Interviewer: The target is a cupin from a Clostridiaceae bacterium: MPTPSHLIDVTANHEPGYHPLMHYENWRVAVFNQDPARNLDTLSYLEYHGLTDEVFVLLQGRCALIVAEGSDKPGEIHVTEMEPNTCYNIRKGVWHALILQDQGIVLIVENQDTSRDNSGYYTLTEQDKAAIRAKVEAVLA

The starting design is a 64-residue minibinder: FEEFYKEIMKGMSLLDQLYFIQQQIRMVEFNLKHGAGSSSPEELKEELAFLYQERERVKKLLAQ

Co-folded model of the target and the binder:
């Protein structure tokens, strides 16, 4: 029996990949469901957002969180396995990517105006990919 | 925007390109539907048309 829609806006999406769900004023909530197209074998770039921090919360499965500082390209790569139901605030300008396993689901909160215009992208070298793979495999072992 | 997308995707694997394109499509569709983001509806529609075309290009390459 549904709650009246004027009281609660209920939204879900279970398809693979990134899906914005809802927004209000300055914030947007999205979900990232594990995607066969995004894994350690296919990961080829990192990204940052210049105007917003992002909050990630692991809701299901496992996730390796990849971050690096740097202005025009990533510096040292740091990888941690996310704890379930825990807020990870990724600072604006921080290079990042997520690798999900076990049908992982991550909730995302960010500024509603986050887009390619205010984001950066860096294509990983083969050396970068090797370093990332080693660190991700170590934390997800 | 066309040159931006071409430059960024140049170094991506085809699967990562598909992932990236799908992410961008969903963001643009959401912004167009809700009047969100900073781009005009006209710009969003043009960008979306380009992204749909790019998704089809990548899908065809993946099917080979």
């Amino acid at each position: 029996m549904p709650t009246p829609s004027h009281l609660i806006d209920v939204t879900a999406n279970h398809e693979p990949g990134y899906h914005p769900l809802m927004h209000y004023e300055n914030w947007r909530v999205a979900v990232f469901n594990q995607d066969p197209a995004r894994n350690l074998d296919t990961l080829s770039y990192l990204e940052y957002h210049g105007l917003t921090d992002e909050v990630f919360v692991l809701l299901q499965g496992r996730c390796a969180l990849i971050v690096a500082e740097g202005s025009d390209k990533p510096g040292e790569i740091h990888v941690t396995e996310m704890e379930p139901n825990t807020c990870y605030n990724i600072r604006k300008g921080v290079w990042h990517a997520l690798i999900l396993q076990d049908q992982g689901i991550v909730l995302i909160v960010e500024n509603q105006d986050t887009s390619r215009d205010n984001s950066g992208y860096y294509t990983l070298t083969e050396q970068d990919k090797a370093a990332i793979r080693a660190k991700v495999e170590a934390v997800l072992a | 925007f066309e040159e931006f997308y071409k430059e960024i995707m140049k170094g991506m694997s085809l699967l990562d390109q598909l992932y990236f394109i799908q992410q961008q499509i969903r963001m643009v569709e959401f912004n167009l539907k809700h009047g969100a983001g900073s781009s005009s509806p006209e710009e969003l529609k043009e960008e979306l048309a380009f992204l749909y075309q790019e998704r089809e290009r990548v899908k065809k390459l993946l099917a080979q």

How does it sit?

Designer: Its second helix lies across the target's strands and loops, from binder Asp16 beside target Arg38 and Ser44 to binder Phe30 beside target His23. The first and third helices reach target Arg116. All structures and binding effects here are predicted from computer models, not measured. Each variant is compared with the reference, the best design so far.

Interviewer: Is Phe20Leu + Glu47Gln a gain-of-affinity change?

Designer: No, it reduces predicted affinity. Binder Phe20 rests against target Tyr45 and Tyr121, whereas leucine only grazes Tyr45. Neutral glutamine also gives up the salt bridge to target Arg116. Either loss could be responsible.

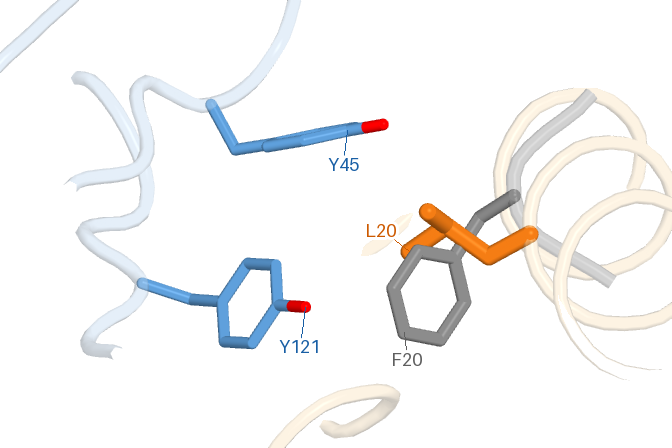
Phe20Leu beside target Tyr45 and Tyr121, with the old side chain gray, the new one orange and target residues blue. Only one of the repeated predictions is pictured each time, with dashes for its possible hydrogen bonds; the description keeps to bonds found in a majority of the models.

Interviewer: Would you expect Tyr19Asp to loosen the binder's hold?

Designer: Yes, the modelled hold loosens. Tyrosine lies against target Phe32, Asp35 and Arg38. Aspartate keeps only the Arg38 packing and brings a negative charge near Asp35, so repulsion probably compounds the loss of the ring.

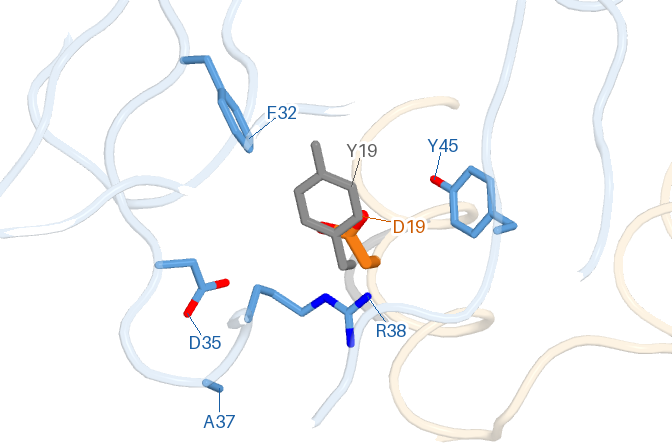
Tyr19Asp beside target Phe32, Asp35 and Arg38.

Interviewer: Up, down or flat: how does Leu15Arg affect binding?

Designer: Down, in the prediction. Leucine covers target Ala37 and Thr42, while arginine scarcely reaches Ala37. A long, charged side chain seems ill suited to these small, uncharged partners.

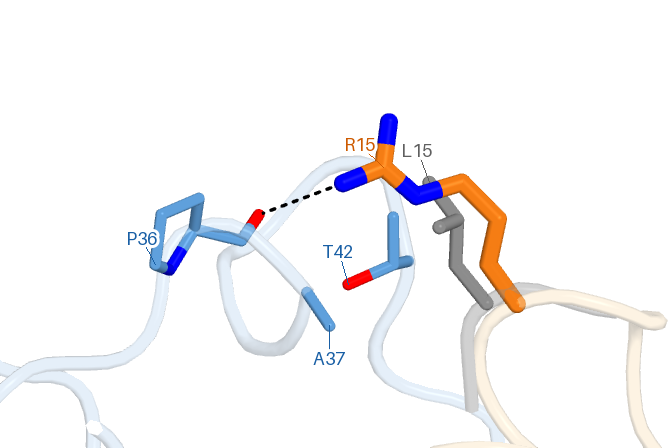
Leu15Arg beside target Pro36, Ala37 and Thr42.

Interviewer: Does Phe20Val lose or gain affinity relative to the reference?

Designer: It loses predicted affinity. Valine meets target Tyr45 but not Tyr121, and binder Asp16 loses its salt bridge to target Arg38. Shortening this side chain may unsettle neighbouring contacts too.

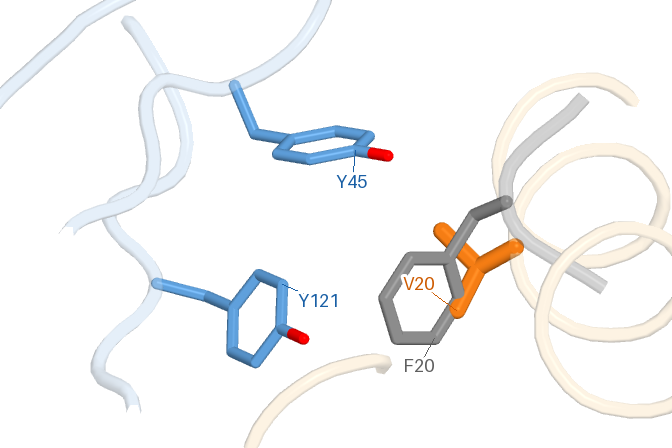
Phe20Val beside target Tyr45 and Tyr121.

Interviewer: Would Phe30Tyr help or hurt the interaction?

Designer: It is predicted to help, and becomes the reference. The ring stays against target Pro20, Met22 and His23, gives up Leu21 and Arg28, and now hydrogen-bonds to both the backbone and side chain of His23. The added hydroxyl probably secures a ring that already fits.

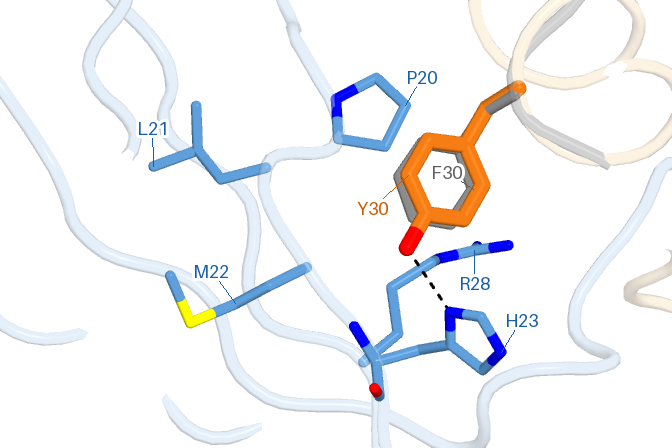
Phe30Tyr beside target Pro20, Met22 and His23.

Interviewer: Does Phe20Met make the binder less effective?

Designer: Yes, less effective in the model. Methionine retains target Tyr121 but loses Tyr45. A flexible hydrophobic chain apparently cannot replace a ring that spans both tyrosines.

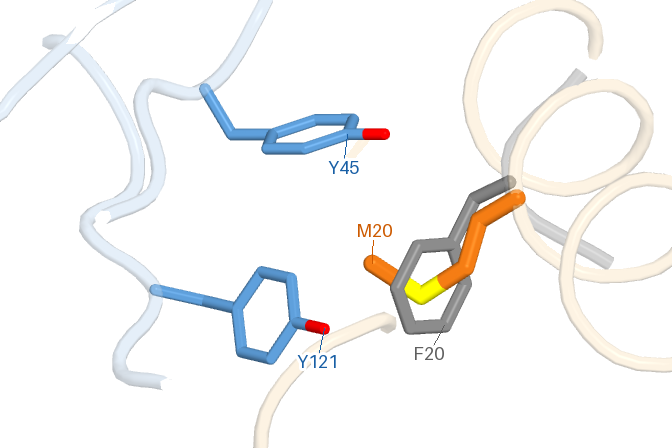
Phe20Met beside target Tyr45 and Tyr121.

Interviewer: Is Tyr30Lys a gain-of-affinity mutation?

Designer: No, predicted affinity falls sharply. The model cannot place this binder reliably, so lysine's contacts are unknown. Removing the ring and its hydrogen bonds to target His23 is a plausible cause.

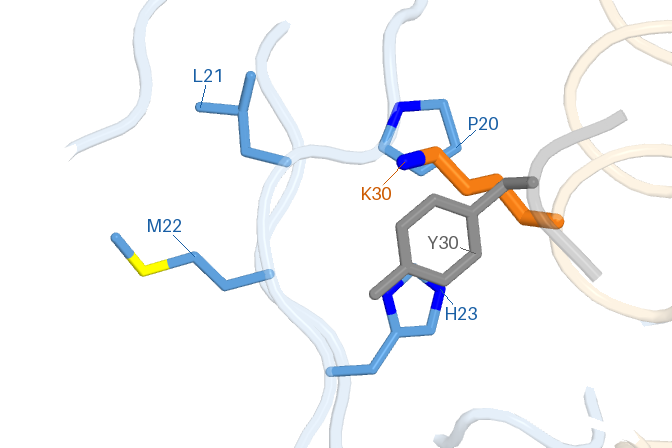
Tyr30Lys with target Pro20, Met22 and His23.

Interviewer: Would you expect Gln23Gly + Glu47Asn to loosen the hold?

Designer: Yes, the computed hold is far looser. Glycine nearly abandons glutamine's contact with target Tyr18 and may destabilize the second helix. Asparagine, on the third helix, loses the salt bridge to target Arg116. Their effects cannot be separated here.

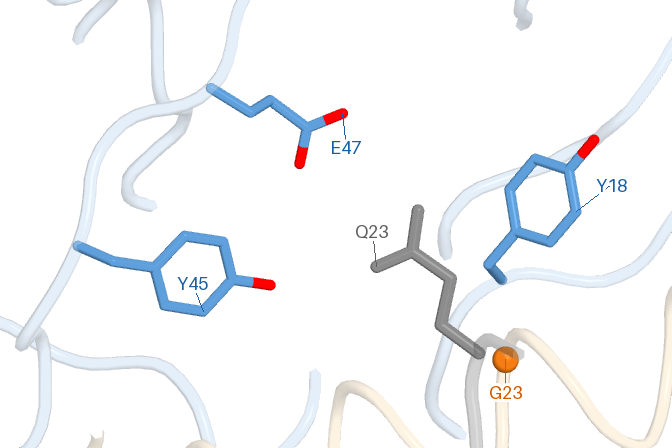
Gln23Gly beside target Tyr18 and Tyr45.

Interviewer: Does binding go up, down or stay flat with Arg26Leu?

Designer: Down, by prediction. Leucine still touches target His19 but loses arginine's hydrogen bond to the backbone of target Tyr18. That strand seems to favor a polar partner.

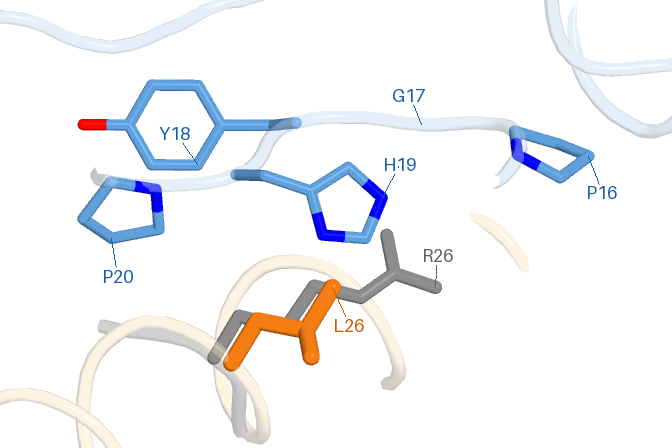
Arg26Leu beside target Tyr18 and His19.

Interviewer: Does Asp16Ile lose or gain affinity?

Designer: It loses a great deal of predicted affinity. Aspartate forms a salt bridge with target Arg38 and hydrogen-bonds to the backbone and side chain of target Ser44. Isoleucine merely leans on target Thr42 and Tyr45, and binder Ser13 and Leu15 lose contacts too. The carboxylate probably anchors this end of the helix.

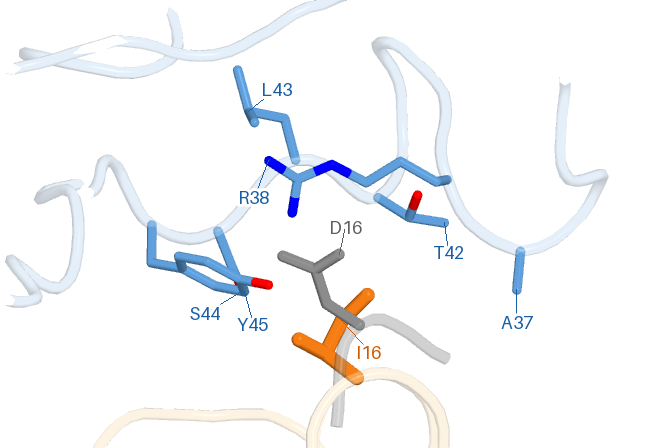
Asp16Ile beside target Arg38, Thr42, Ser44 and Tyr45.

Interviewer: Would Phe1Met + Arg26Asn help or hurt?

Designer: They help in the model, and both join the reference. Asparagine keeps the hydrogen bond to the target's Tyr18 backbone and adds one to His19. At the binder's tip, methionine makes less contact with target Arg116 than phenylalanine does, while binder Tyr5 gains a hydrogen bond to it. The new bonds may explain the gain, but neither mutation is tested alone.

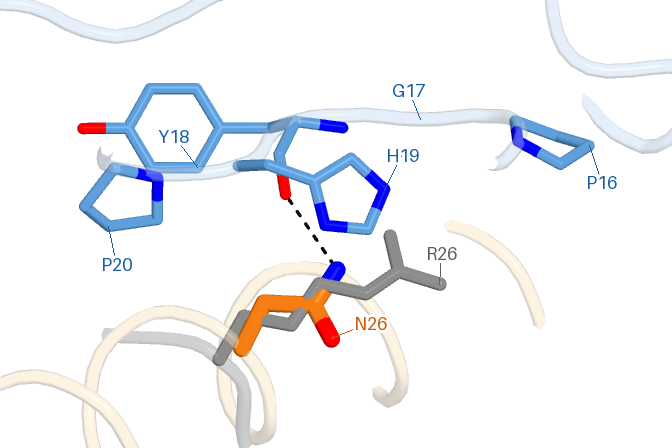
Arg26Asn beside target Tyr18 and His19.

Interviewer: Does Phe20Tyr + Tyr30Phe render the binder less effective?

Designer: Yes, predicted binding weakens. Binder Tyr20 gains a hydrogen bond to target Tyr121 but leaves Tyr45. Binder Phe30 keeps its packing but loses the hydrogen bonds to target His23. Undoing the earlier gain probably contributes, leaving the effect of Phe20Tyr uncertain.

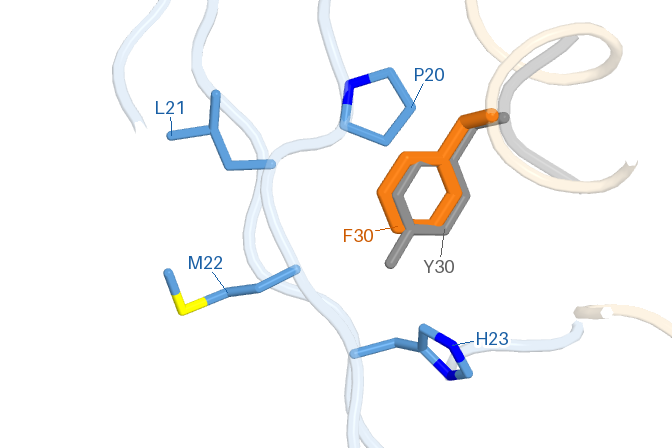
Tyr30Phe beside target Pro20, Met22 and His23.

Interviewer: Is Leu15Phe + Tyr19Asp a gain-of-affinity pair?

Designer: No, computed affinity drops. Phenylalanine keeps target Thr42 but loses Ala37. Binder Asp19 forms a salt bridge with target Arg38 while binder Asp16 loses its own, so the bridge simply changes hands. The new aspartate again sits near the like charge of target Asp35.

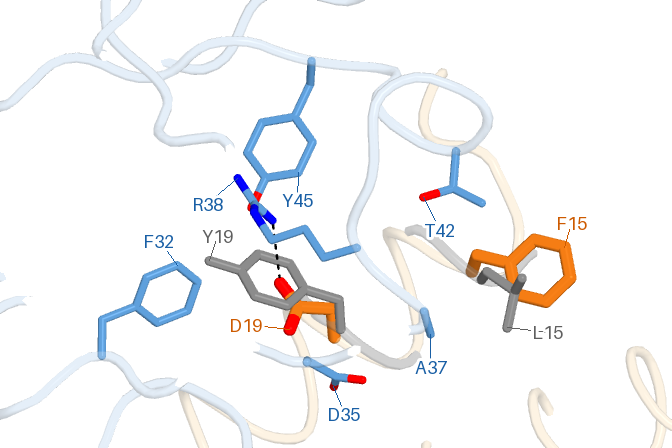
Leu15Phe + Tyr19Asp beside target Asp35, Ala37, Arg38 and Thr42.

Interviewer: Would you expect Glu7Asp + Ser13Pro to loosen the hold?

Designer: No, the predicted hold is about the same, and the reference stays. Neither acid at binder position 7 makes a lasting target contact. In the following loop, proline trades serine's hydrogen bonds with target Thr42 and Ser44 for packing against Ser44, perhaps an even exchange.

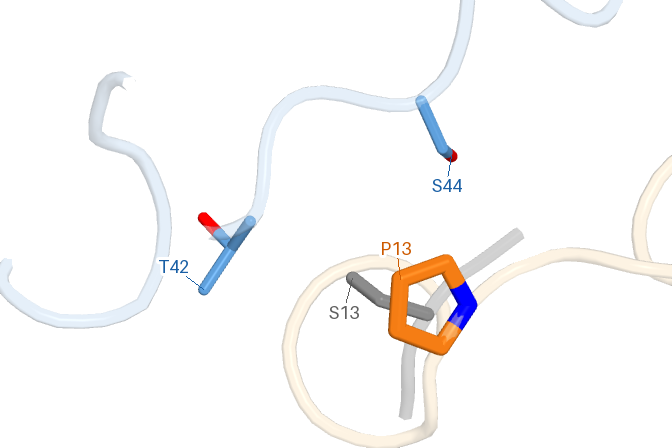
Ser13Pro beside target Thr42 and Ser44.

Interviewer: Up, down or flat for Met1Glu + Asp16Phe?

Designer: Down, in the model. Glutamate settles against target Arg116, and phenylalanine covers much the same surface as aspartate. However, the salt bridge to target Arg38 and hydrogen bonds to target Ser44 vanish, as do binder Ser13's hydrogen bonds. Filling the space apparently does not replace the polar network.

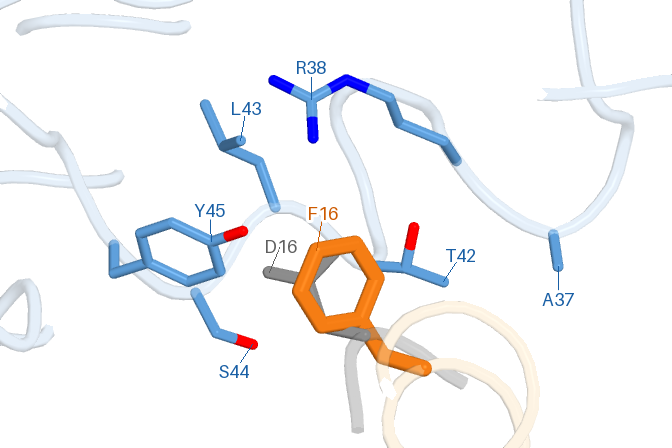
Asp16Phe beside target Arg38, Ser44 and Tyr45.

Interviewer: Does Leu15Tyr + Tyr30Asn lose or gain affinity?

Designer: It is predicted to lose affinity. Binder Tyr15 preserves leucine's contacts with target Ala37 and Thr42. Binder Asn30 reaches only target Pro20, losing Leu21, Met22 and the hydrogen bonds to His23. That looks the likelier cause, since asparagine is polar but lacks tyrosine's reach.

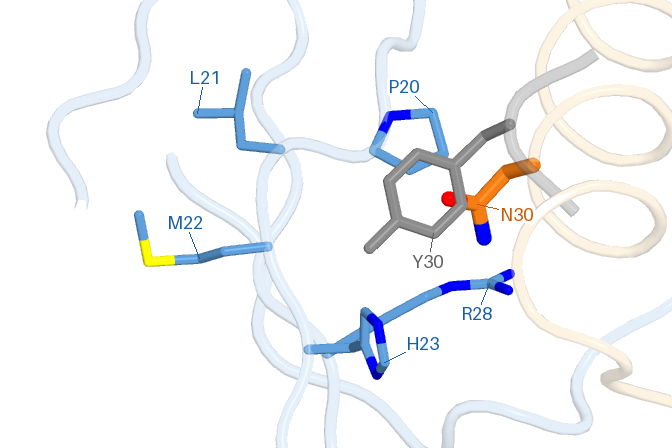
Tyr30Asn with target Pro20, Leu21, Met22 and His23.

Interviewer: Would Met1Asp + Met27Tyr help or hurt?

Designer: Hurt, according to the prediction. Binder position 1 only brushes target Arg116 either way. On the second helix, tyrosine keeps methionine's contact with target Ser115 and adds target Arg28. These contacts do not explain the decline.

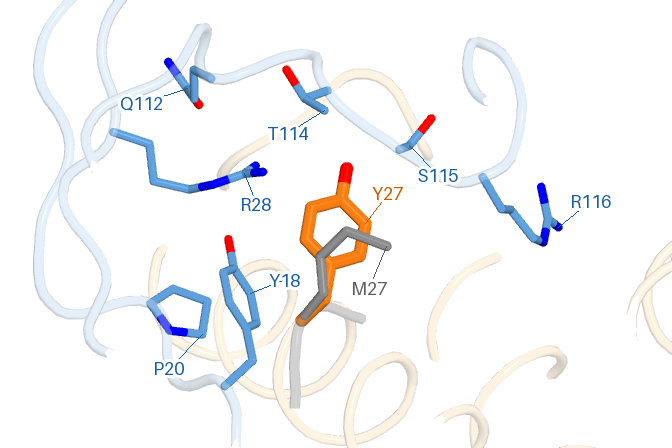
Met27Tyr beside target Arg28 and Ser115.

Interviewer: Does Phe20Ala make the binder less effective?

Designer: Yes, weaker binding is expected. Alanine loses target Tyr121 and hardly meets Tyr45, while binder Met27 slips off target Ser115. A methyl group probably leaves the ring's space unfilled.

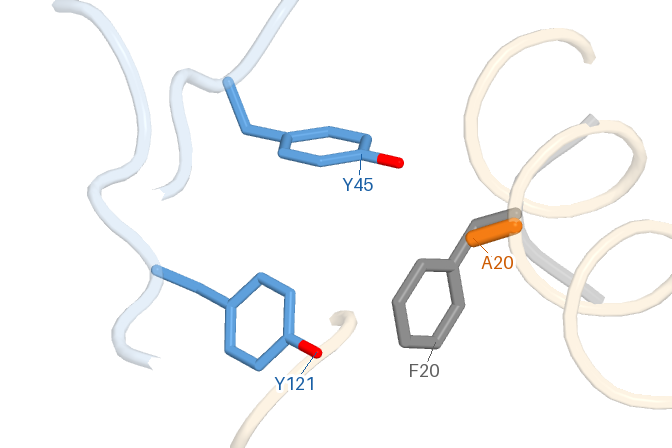
Phe20Ala beside target Tyr45 and Tyr121.

Interviewer: Is Gln23Asn + Ala36Val a gain-of-affinity change?

Designer: Yes, predicted affinity improves, and both are kept. The shorter asparagine still lies against target Tyr18 and adds a hydrogen bond to its backbone. In the binder's loop, valine keeps alanine's contact with target His23 and also reaches target Gln112, although binder Gly37 loses its backbone hydrogen bond there. Either mutation, or both, could supply the gain.

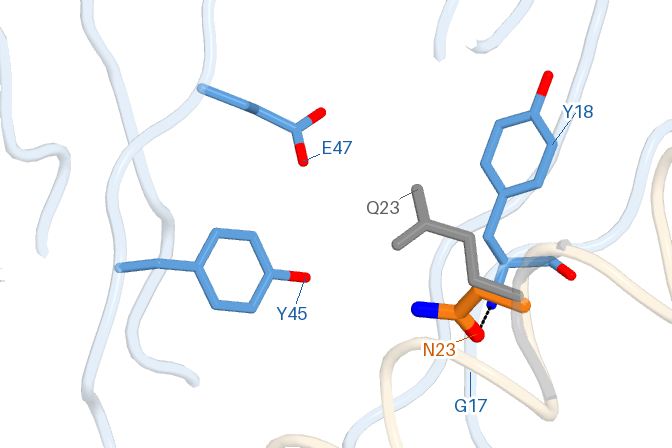
Gln23Asn beside target Gly17 and Tyr18.

Interviewer: Which design comes out best overall?

Designer: The one carrying Phe1Met + Gln23Asn + Arg26Asn + Phe30Tyr + Ala36Val. It is predicted to bind far better than the start, with a confidently modelled interface. Its sequence is: MEEFYKEIMKGMSLLDQLYFIQNQINMVEYNLKHGVGSSSPEELKEELAFLYQERERVKKLLAQ

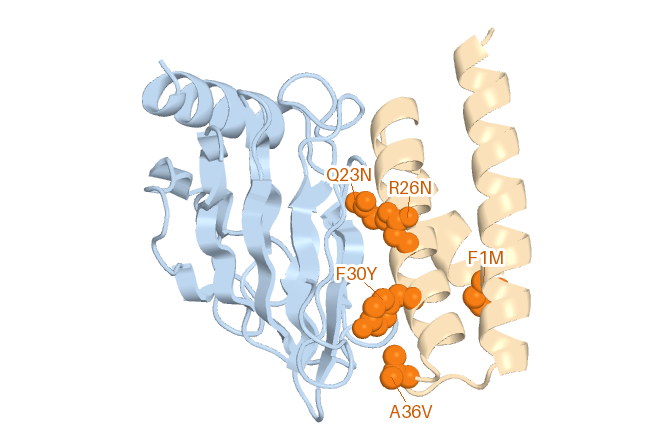
The final complex, with the target pale blue, the binder pale orange and side chains that differ from the start as orange spheres.

Interviewer: What does this target want from a binder?

Designer: The predictions favor a second helix that combines aromatic packing with well-placed polar groups. Binder position 16 suits aspartate, which engages target Arg38 and Ser44. Position 19 suits tyrosine, against target Phe32, Asp35 and Arg38, and position 20 suits phenylalanine, spanning target Tyr45 and Tyr121. At position 30, tyrosine offers both a ring and hydrogen bonds to target His23.

Asparagines at binder positions 23 and 26, bonding to the target's Tyr18 backbone, and valine at 36 also appear favorable, though each arrives in a pair. The case for keeping binder Glu47 opposite target Arg116 likewise rests on paired mutations.

On the binder, the predictions argue against arginine at 15, hydrophobic replacements at 16 or 26, a negative charge at 19, smaller or nonaromatic side chains at 20, and losing the ring at 30.